The target was a bacterial protein containing a SiaC family regulatory phosphoprotein domain, and the sequence used may cover only one domain of it. Its binding site was largely helical, with an aromatic and basic stretch beside a surface of leucines and acidic residues. All structures and changes in binding reported here were predicted, not measured.

Target sequence: MAKNTIFVLNTEKAMEIIRVEKTNNTPSIFIDEANMFCSIKGASFPEDAYPVYQHVLDWLGRVKEKLSSKLVIEFDYDFLNSISHKKVWQILDELKSMHNDGKDVSVVWYYLENDEDIMEAGEDLAELMNIPFKLIAKEV

Starting minibinder, 79 residues: RRFELEDFEALSPAAQARVKRLFEAFRSDDDDYDPAEIYNPNLPPPTDEEREELRRHADEPMFQLVAGLVAREARRAAR

Predicted starting complex, target first:
């Protein structure tokens, strides 16, 4: 295997792909570090949000200092309970900190056009966090 | 629209108690709080001292998020 160490060093360390399958009460999580992209999708009403959401917070902690390209987190919730709201706030607070340090971060928040609860949650967070934040209505 | 101190004062005593409890839960490092305690209809209203303490946080984004969540729930229940 000719110079495999050099090829590995030239490609750097492998970029992470993290997939967490959804359950009845927890969302799916997809993280693609090569594209600096995270997607959180589905219904979120766990009693303990730590095991699911810590995947995102741990990833942000690993990449925040070395971020050199745009990072996007998409939220596509069917339902969001209060403990999940706390986790979303923690994720957005971390993005706010990165934004204040000059990093290129942004949020995409999907909502069904007839879902006032999810729409208003996104509007409130966009106003409170004051970071690049796009609200996208989905047709029913 | 920013949640203002006047909006908090307009909440029922029960809703103000929920804001207090939810704000305490959000500030905690503990992710395992009991929602039944927050939405317990028998929660005592905040004391005047507790309301004054909450008012000192009125400009904090975390407080505004929590108060907005409770206010939104109150509007939905009134429909």
């Amino acid at each position: 295997m000719a110079k495999n160490t050099i090829f590995v060093l030239n490609t750097e360390k492998a970029m992470e792909i993290i997939r967490v399958e959804k359950t009845n009460n927890t969302p799916s999580i997809f993280i693609d570090e090569a594209n600096m992209f995270c997607s959180i999708k589905g219904a979120s009403f766990p009693e303990d949000a730590y095991p699911v959401y810590q995947h995102v917070l741990d990833w942000l902690g690993r990449v925040k200092e070395k971020l050199s390209s745009k990072l996007v987190i998409e939220f596509d919730y069917d339902f969001l309970n209060s403990i999940s709201h706390k986790k979303v706030w923690q994720i957005l607070d971390e993005l706010k900190s990165m934004h204040n340090d000059g990093k290129d971060v942004s949020v995409v928040w999907y909502y069904l056009e007839n879902d006032e609860d999810i729409m208003e949650a996104g509007e409130d967070l966009a106003e409170l966090m004051n970071i690049p934040f796009k609200l996208i209505a989905k047709e029913v | 629209r920013r949640f203002e101190l006047e909006d908090f004062e307009a909440l029922s005593p029960a809703a103000q108690a929920r804001v207090k409890r939810l704000f305490e839960a959000f500030r905690s490092d503990d992710d395992d709080y009991d929602p039944a305690e927050i939405y317990n209809p028998n929660l005592p209203p905040p004391t005047d001292e507790e309301r004054e303490e909450l008012r000192r946080h009125a400009d904090e984004p975390m407080f505004q998020l929590v108060a907005g969540l409770v206010a939104r729930e109150a509007r939905r229940a009134a429909r």

In the starting model, the binder's second helix and the following loop lay against target Ser82, Ile83, His85, Lys86 and Lys87. Its fifth helix ran across target Trp89, Leu125 and Leu128 toward Asp117, Glu120 and Asp124, and its N terminus reached target Glu127. Each variant carried one edit to the binder and was compared with the incumbent, the best design up to that point.

The first variant changed phenylalanine 26 to tyrosine. In the binder's second helix, Phe26 had rested against target His85 and Lys86. The prediction was a much worse binder. No reliable binding arrangement emerged, so new contacts could not be assigned. Tyrosine differs only by a hydroxyl, which suggested that the position lacked either the room or a hydrogen-bonding partner for that group.

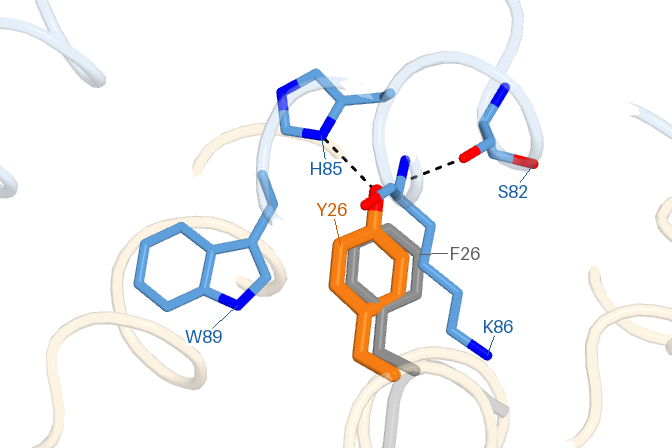
Phenylalanine 26 to tyrosine is shown with target Ser82, His85, Lys86 and Trp89, with the old side chain in gray, the new one in orange and target residues in blue. Each close-up shows one of several predicted models, with close polar atoms joined by dashes; some don't hold up in repeat predictions, and the text doesn't count them.

Arginine 1 to glutamate reversed the charge of the N-terminal residue, whose backbone had formed a hydrogen bond with target Glu127. In this variant, the predicted interaction with the target was preserved. Glu1 only grazed Glu127, so the hydrogen bond appeared dispensable. The starting design remained the incumbent.

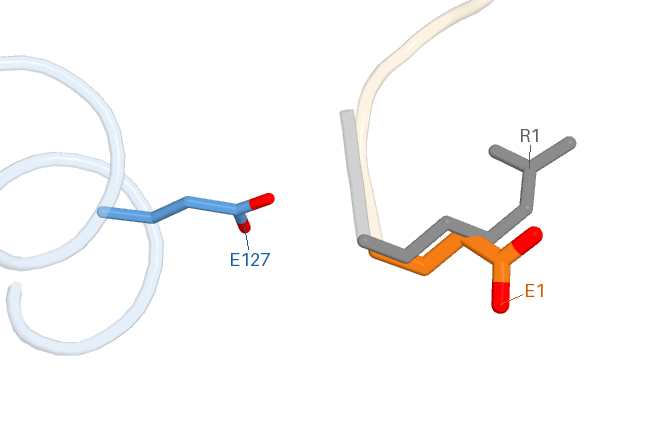
Arginine 1 to glutamate is shown with target Glu127.

Phenylalanine 26 to glutamine replaced the ring lying on target His85 and Lys86 with a flexible amide. The computed binding call was a large loss. The complex again could not be modelled with confidence. As with tyrosine, the likely difficulty was a polar group in a place suited to a nonpolar ring.

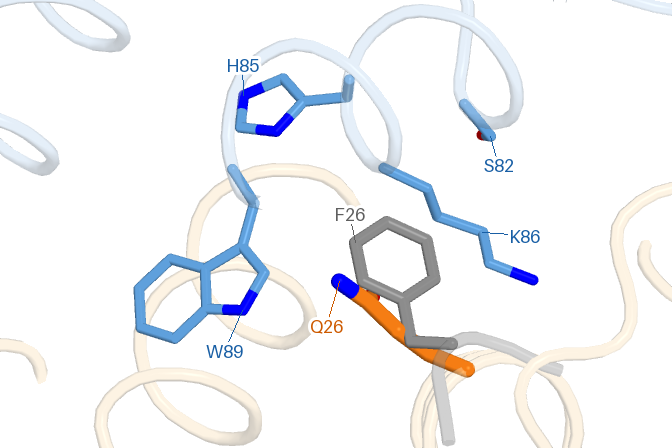
Phenylalanine 26 to glutamine is shown with target Ser82, His85, Lys86 and Trp89.

Arginine 76 to valine altered the far end of the fifth helix, where Arg76 had formed salt bridges with target Asp117 and Glu120. The edit was predicted to destabilize the complex. Val76 made no lasting contact with the target. Being short and uncharged, it presumably could neither reach nor complement the acidic patch, and Arg76 was retained.

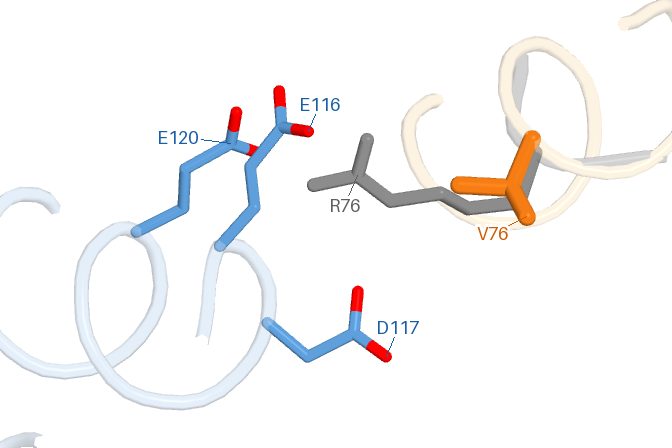
Arginine 76 to valine is shown with target Glu116, Asp117 and Glu120.

Arginine 2 to asparagine changed the other N-terminal residue whose backbone was hydrogen-bonded to target Glu127. Predicted binding came out about equal to that of the incumbent. Asn2 leaned against Glu127 without the hydrogen bond, suggesting that neither this bond nor the positive charge contributed much. The edit was not kept.

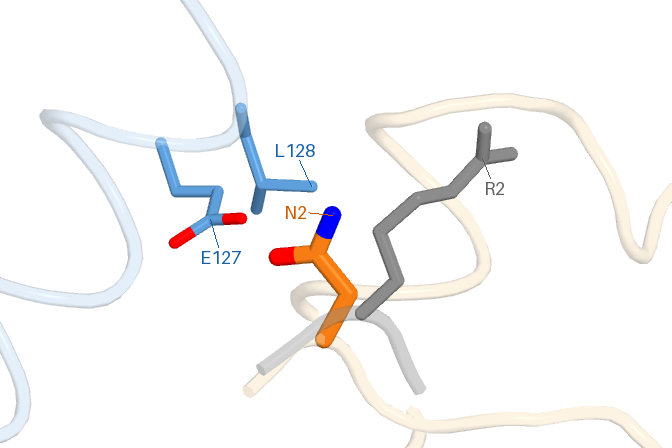
Arginine 2 to asparagine is shown with target Glu127 and Leu128.

Phenylalanine 26 to aspartate put a short acidic side chain in place of the ring contacting target His85 and Lys86. The modelled result was a far worse binder, with no dependable placement on the target. Any attraction to Lys86 evidently failed to compensate. All three replacements were more polar than phenylalanine, consistent with a need for a closely fitting hydrophobic group, although an effect on the binder's own fold could not be excluded.

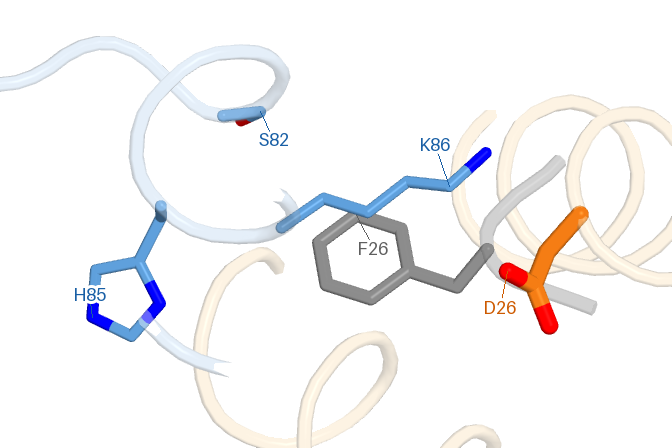
Phenylalanine 26 to aspartate is shown with target Ser82, His85 and Lys86.

Methionine 62 to phenylalanine modified a fifth-helix residue that had lain against target Trp89. In this variant, the predicted interaction was greatly weakened. Phe62 still contacted Trp89, while binder Leu65 lost its contact with target Leu125 and binder Arg72 gained one with target Ala121. The rigid ring may have shifted the helix where flexible methionine had fitted, but these modest changes did not fully explain so large a loss.

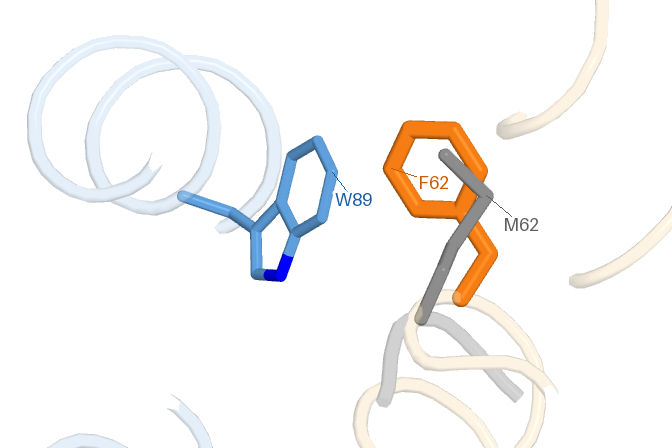
Methionine 62 to phenylalanine is shown with target Trp89.

Arginine 1 to methionine removed the side-chain charge from a residue that had engaged target Glu127 through its backbone. The computed call for binding was no change. Met1 kept the same hydrogen bond, as was reasonable for a contact that did not involve the side chain. The incumbent stood.

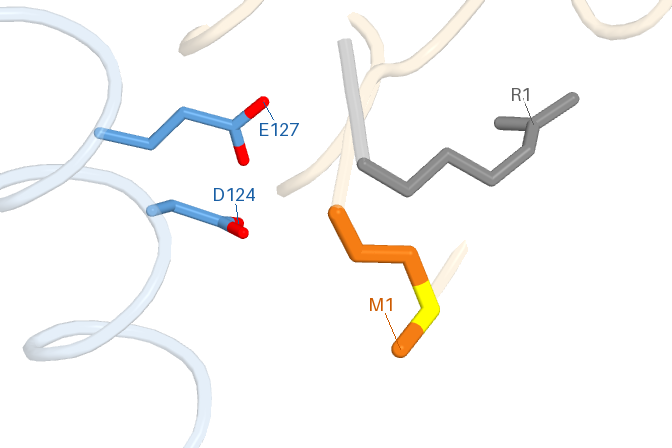
Arginine 1 to methionine is shown with target Asp124 and Glu127.

Arginine 1 to glutamine placed a neutral polar residue at the same backbone contact with target Glu127. The edit was predicted to leave the stability of the complex essentially unchanged. Gln1 only brushed target Glu123, Asp124 and Glu127, in keeping with a loosely held terminus, and it was not adopted.

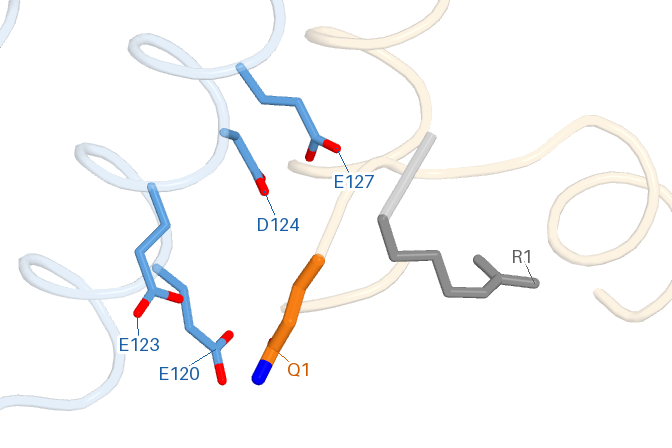
Arginine 1 to glutamine is shown with target Glu120, Glu123, Asp124 and Glu127.

Leucine 65 to phenylalanine enlarged a fifth-helix side chain that had been seated against target Trp89, Leu125 and Leu128. Predicted binding came out stronger than for the incumbent. Phe65 kept those partners and also reached target His85, Ala121 and Asp124, while binder Phe26 gained contact with Trp89. The ring probably filled the largely hydrophobic space between the target helices more completely than leucine had. The same residue type had fared badly at position 62, so the benefit seemed to depend on local room. This variant became the incumbent.

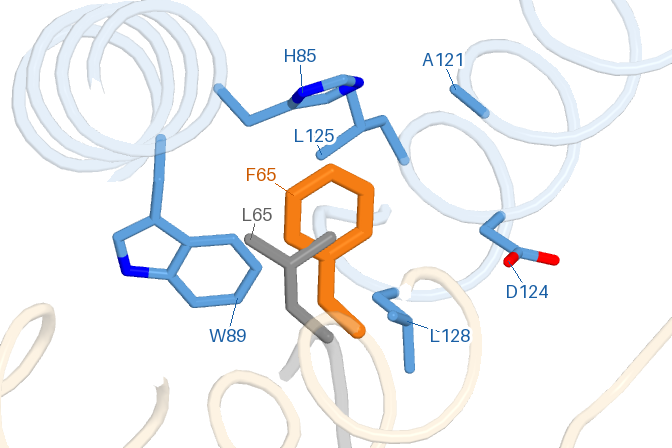
Leucine 65 to phenylalanine is shown with target His85, Trp89, Ala121, Asp124, Leu125 and Leu128.

Proline 35 to glutamate was made in the third helix of the Phe65 design, where Pro35 had only skimmed target Ser82. The prediction was a better binder. Glu35 lay against target Asn81 and Ser82 and formed hydrogen bonds with the Ser82 side chain and the backbone of Ser82 and Ile83. These residues began a target helix, where exposed backbone amides typically welcome a carboxylate, so Glu35 probably acted as a helix cap.

The neighboring binder loop also changed its contacts. Its Asp31 gained a backbone hydrogen bond with target Ala49 and contact with target Tyr50, but lost its salt bridge to target Lys86. Binder Asp32 came close to the similarly charged target Asp48, a possible cost. The design carrying both Glu35 and Phe65 became the incumbent.

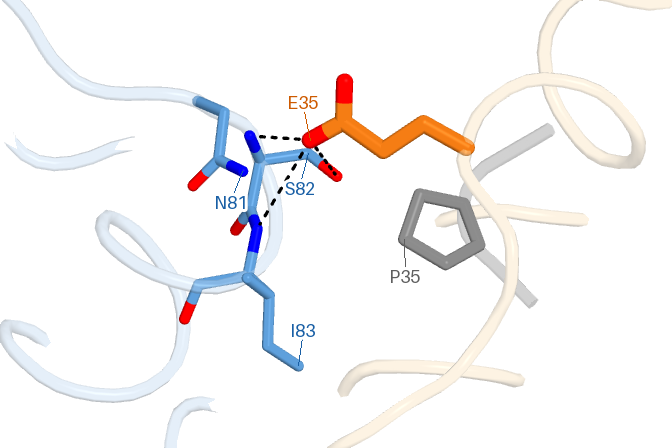
Proline 35 to glutamate is shown with target Asn81, Ser82 and Ile83.

Arginine 2 to alanine shortened a residue that, in this incumbent, rested on target Glu127. The modelled interaction with the target was preserved. Ala2 formed a backbone hydrogen bond with Glu127 and touched target Leu128. Like asparagine, it suggested that a long basic side chain was unnecessary here, and the incumbent was unchanged.

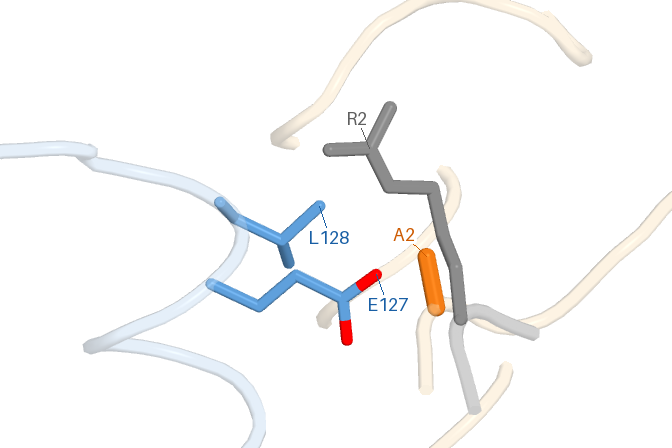
Arginine 2 to alanine is shown with target Glu127 and Leu128.

Aspartate 48 to proline affected the binder's fourth helix, at a position with no persistent target contact. The predicted binding call was no change. Pro48 also stayed clear of the target, although binder Ser28 gained a hydrogen bond with target Lys86. Proline often disrupts helices, but any disturbance here apparently mattered little to the interface. The edit was not kept.

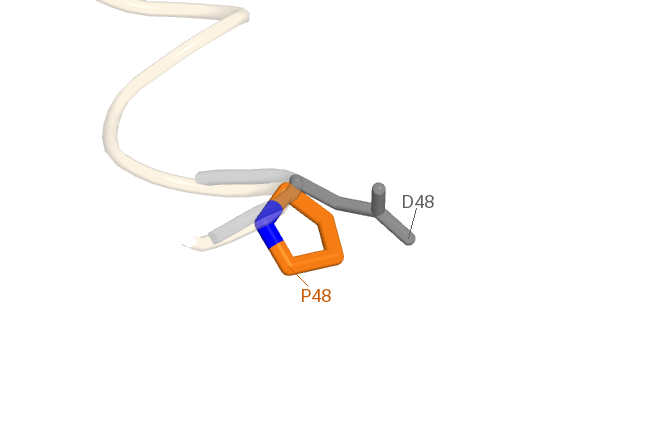
Aspartate 48 to proline is shown in the binder, with no target residue near enough to be drawn.

Isoleucine 38 to valine trimmed a third-helix residue that had made only glancing contact with target Ser82. The edit was computed to leave the complex about as stable as before. Val38 had no consistent target contact, and binder Glu35 shifted its packing from target Ser82 to Ile83. The lost contact was probably too marginal to matter, and the incumbent stood.

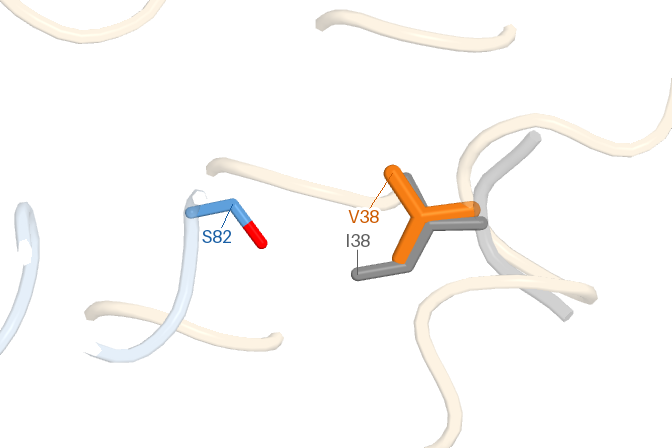
Isoleucine 38 to valine is shown with target Ser82.

Glycine 68 to arginine added a long basic side chain to the fifth helix, where Gly68 had scarcely reached target Asp124. Predicted binding came out about level with the incumbent. Arg68 lay along Asp124 and formed salt bridges with both it and target Glu127. Elsewhere, binder Asp31 regained its salt bridge with target Lys86 but lost its hydrogen bond with target Ala49, and binder Asp32 moved away from target Asp48. These changes may have balanced, or the new ion pairs may have been worth little at a solvent-exposed edge. Gly68 was retained.

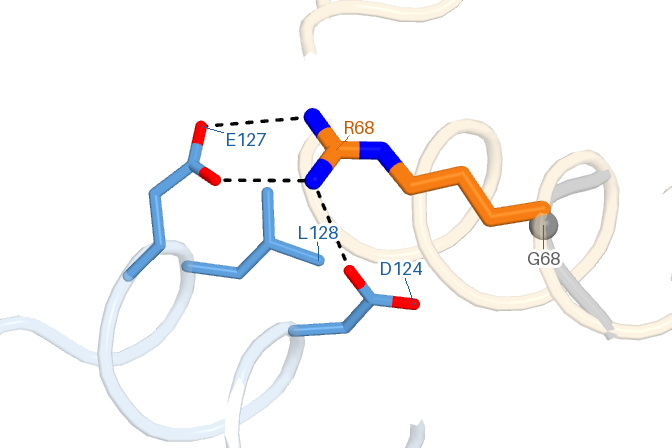
Glycine 68 to arginine is shown with target Asp124, Glu127 and Leu128.

Arginine 1 to lysine conserved the charge of a residue that was only just in contact with target Glu127 in the incumbent. No change in binding was predicted. Lys1 formed a backbone hydrogen bond with Glu127 and was not carried forward. Acidic, hydrophobic, neutral polar and basic replacements had all behaved alike, implying that this side chain counted for little.

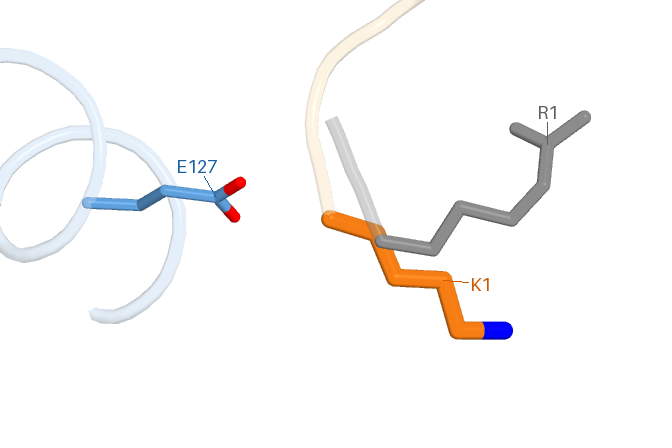
Arginine 1 to lysine is shown with target Glu127.

Arginine 79 to glutamine changed the C-terminal residue, which had no sustained contact with the target. In this variant, the predicted interaction was preserved. Gln79 likewise stayed free, while binder Arg76 gained contact with target Glu116 and salt bridges to Glu116 and Glu120. Arg76 may simply have had several comparable ways to meet the acidic patch. The incumbent was unchanged.

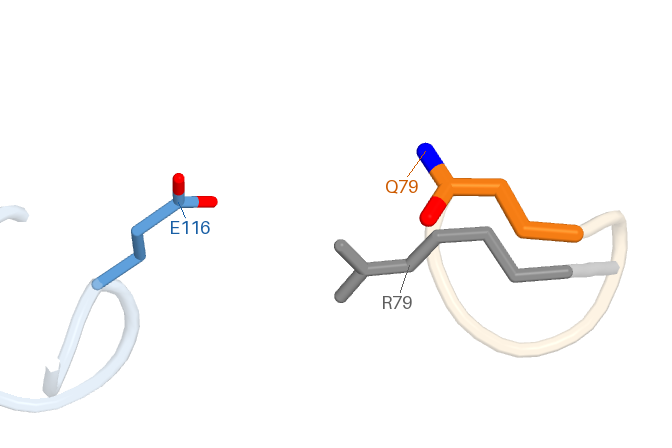
Arginine 79 to glutamine is shown with target Glu116.

Arginine 72 to lysine exchanged a fifth-helix residue that had rested on target Glu120 and formed a salt bridge with target Asp124. The computed binding call was no change. Lys72 reproduced both contacts, suggesting that either long, positively charged side chain could serve. Arg72 was retained.

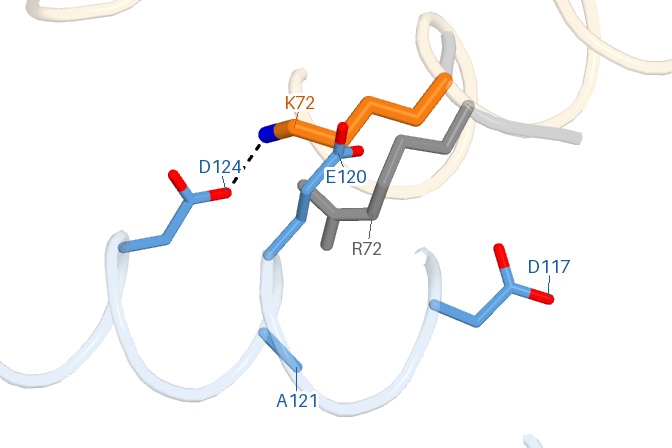
Arginine 72 to lysine is shown with target Asp117, Glu120, Ala121 and Asp124.

The best design overall carried two edits, leucine 65 to phenylalanine and proline 35 to glutamate. It was predicted to bind far better than the starting design, and its interface was modelled with confidence.

Final sequence: RRFELEDFEALSPAAQARVKRLFEAFRSDDDDYDEAEIYNPNLPPPTDEEREELRRHADEPMFQFVAGLVAREARRAAR

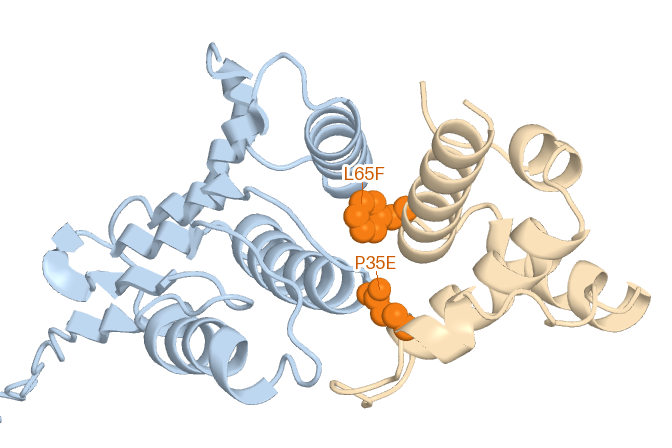
The whole final complex is shown with the target in pale blue, the binder in pale orange and the side chains that differ from the start as orange spheres.

Taken together, the predictions favored a hydrophobic center built around target His85, Trp89, Leu125 and Leu128, with phenylalanine at binder positions 26 and 65 and flexible methionine at 62. On one flank, they favored glutamate at binder position 35 to accept hydrogen bonds from target Ser82 and Ile83. Nearby, binder Tyr33 engaged the same residues and the binder backbone held target Lys86, although edits did not test those contacts. On the other flank, the acidic patch of target Asp117, Glu120 and Asp124 suited long basic side chains, with arginine or lysine at binder position 72 and arginine at 76.

The edits tried at binder positions 1, 2, 38, 48, 68 and 79 made little predicted difference, even when they added salt bridges. The predictions argued against polar replacements at position 26, including tyrosine, against a rigid phenyl ring at 62, and against a short, uncharged side chain such as valine at 76.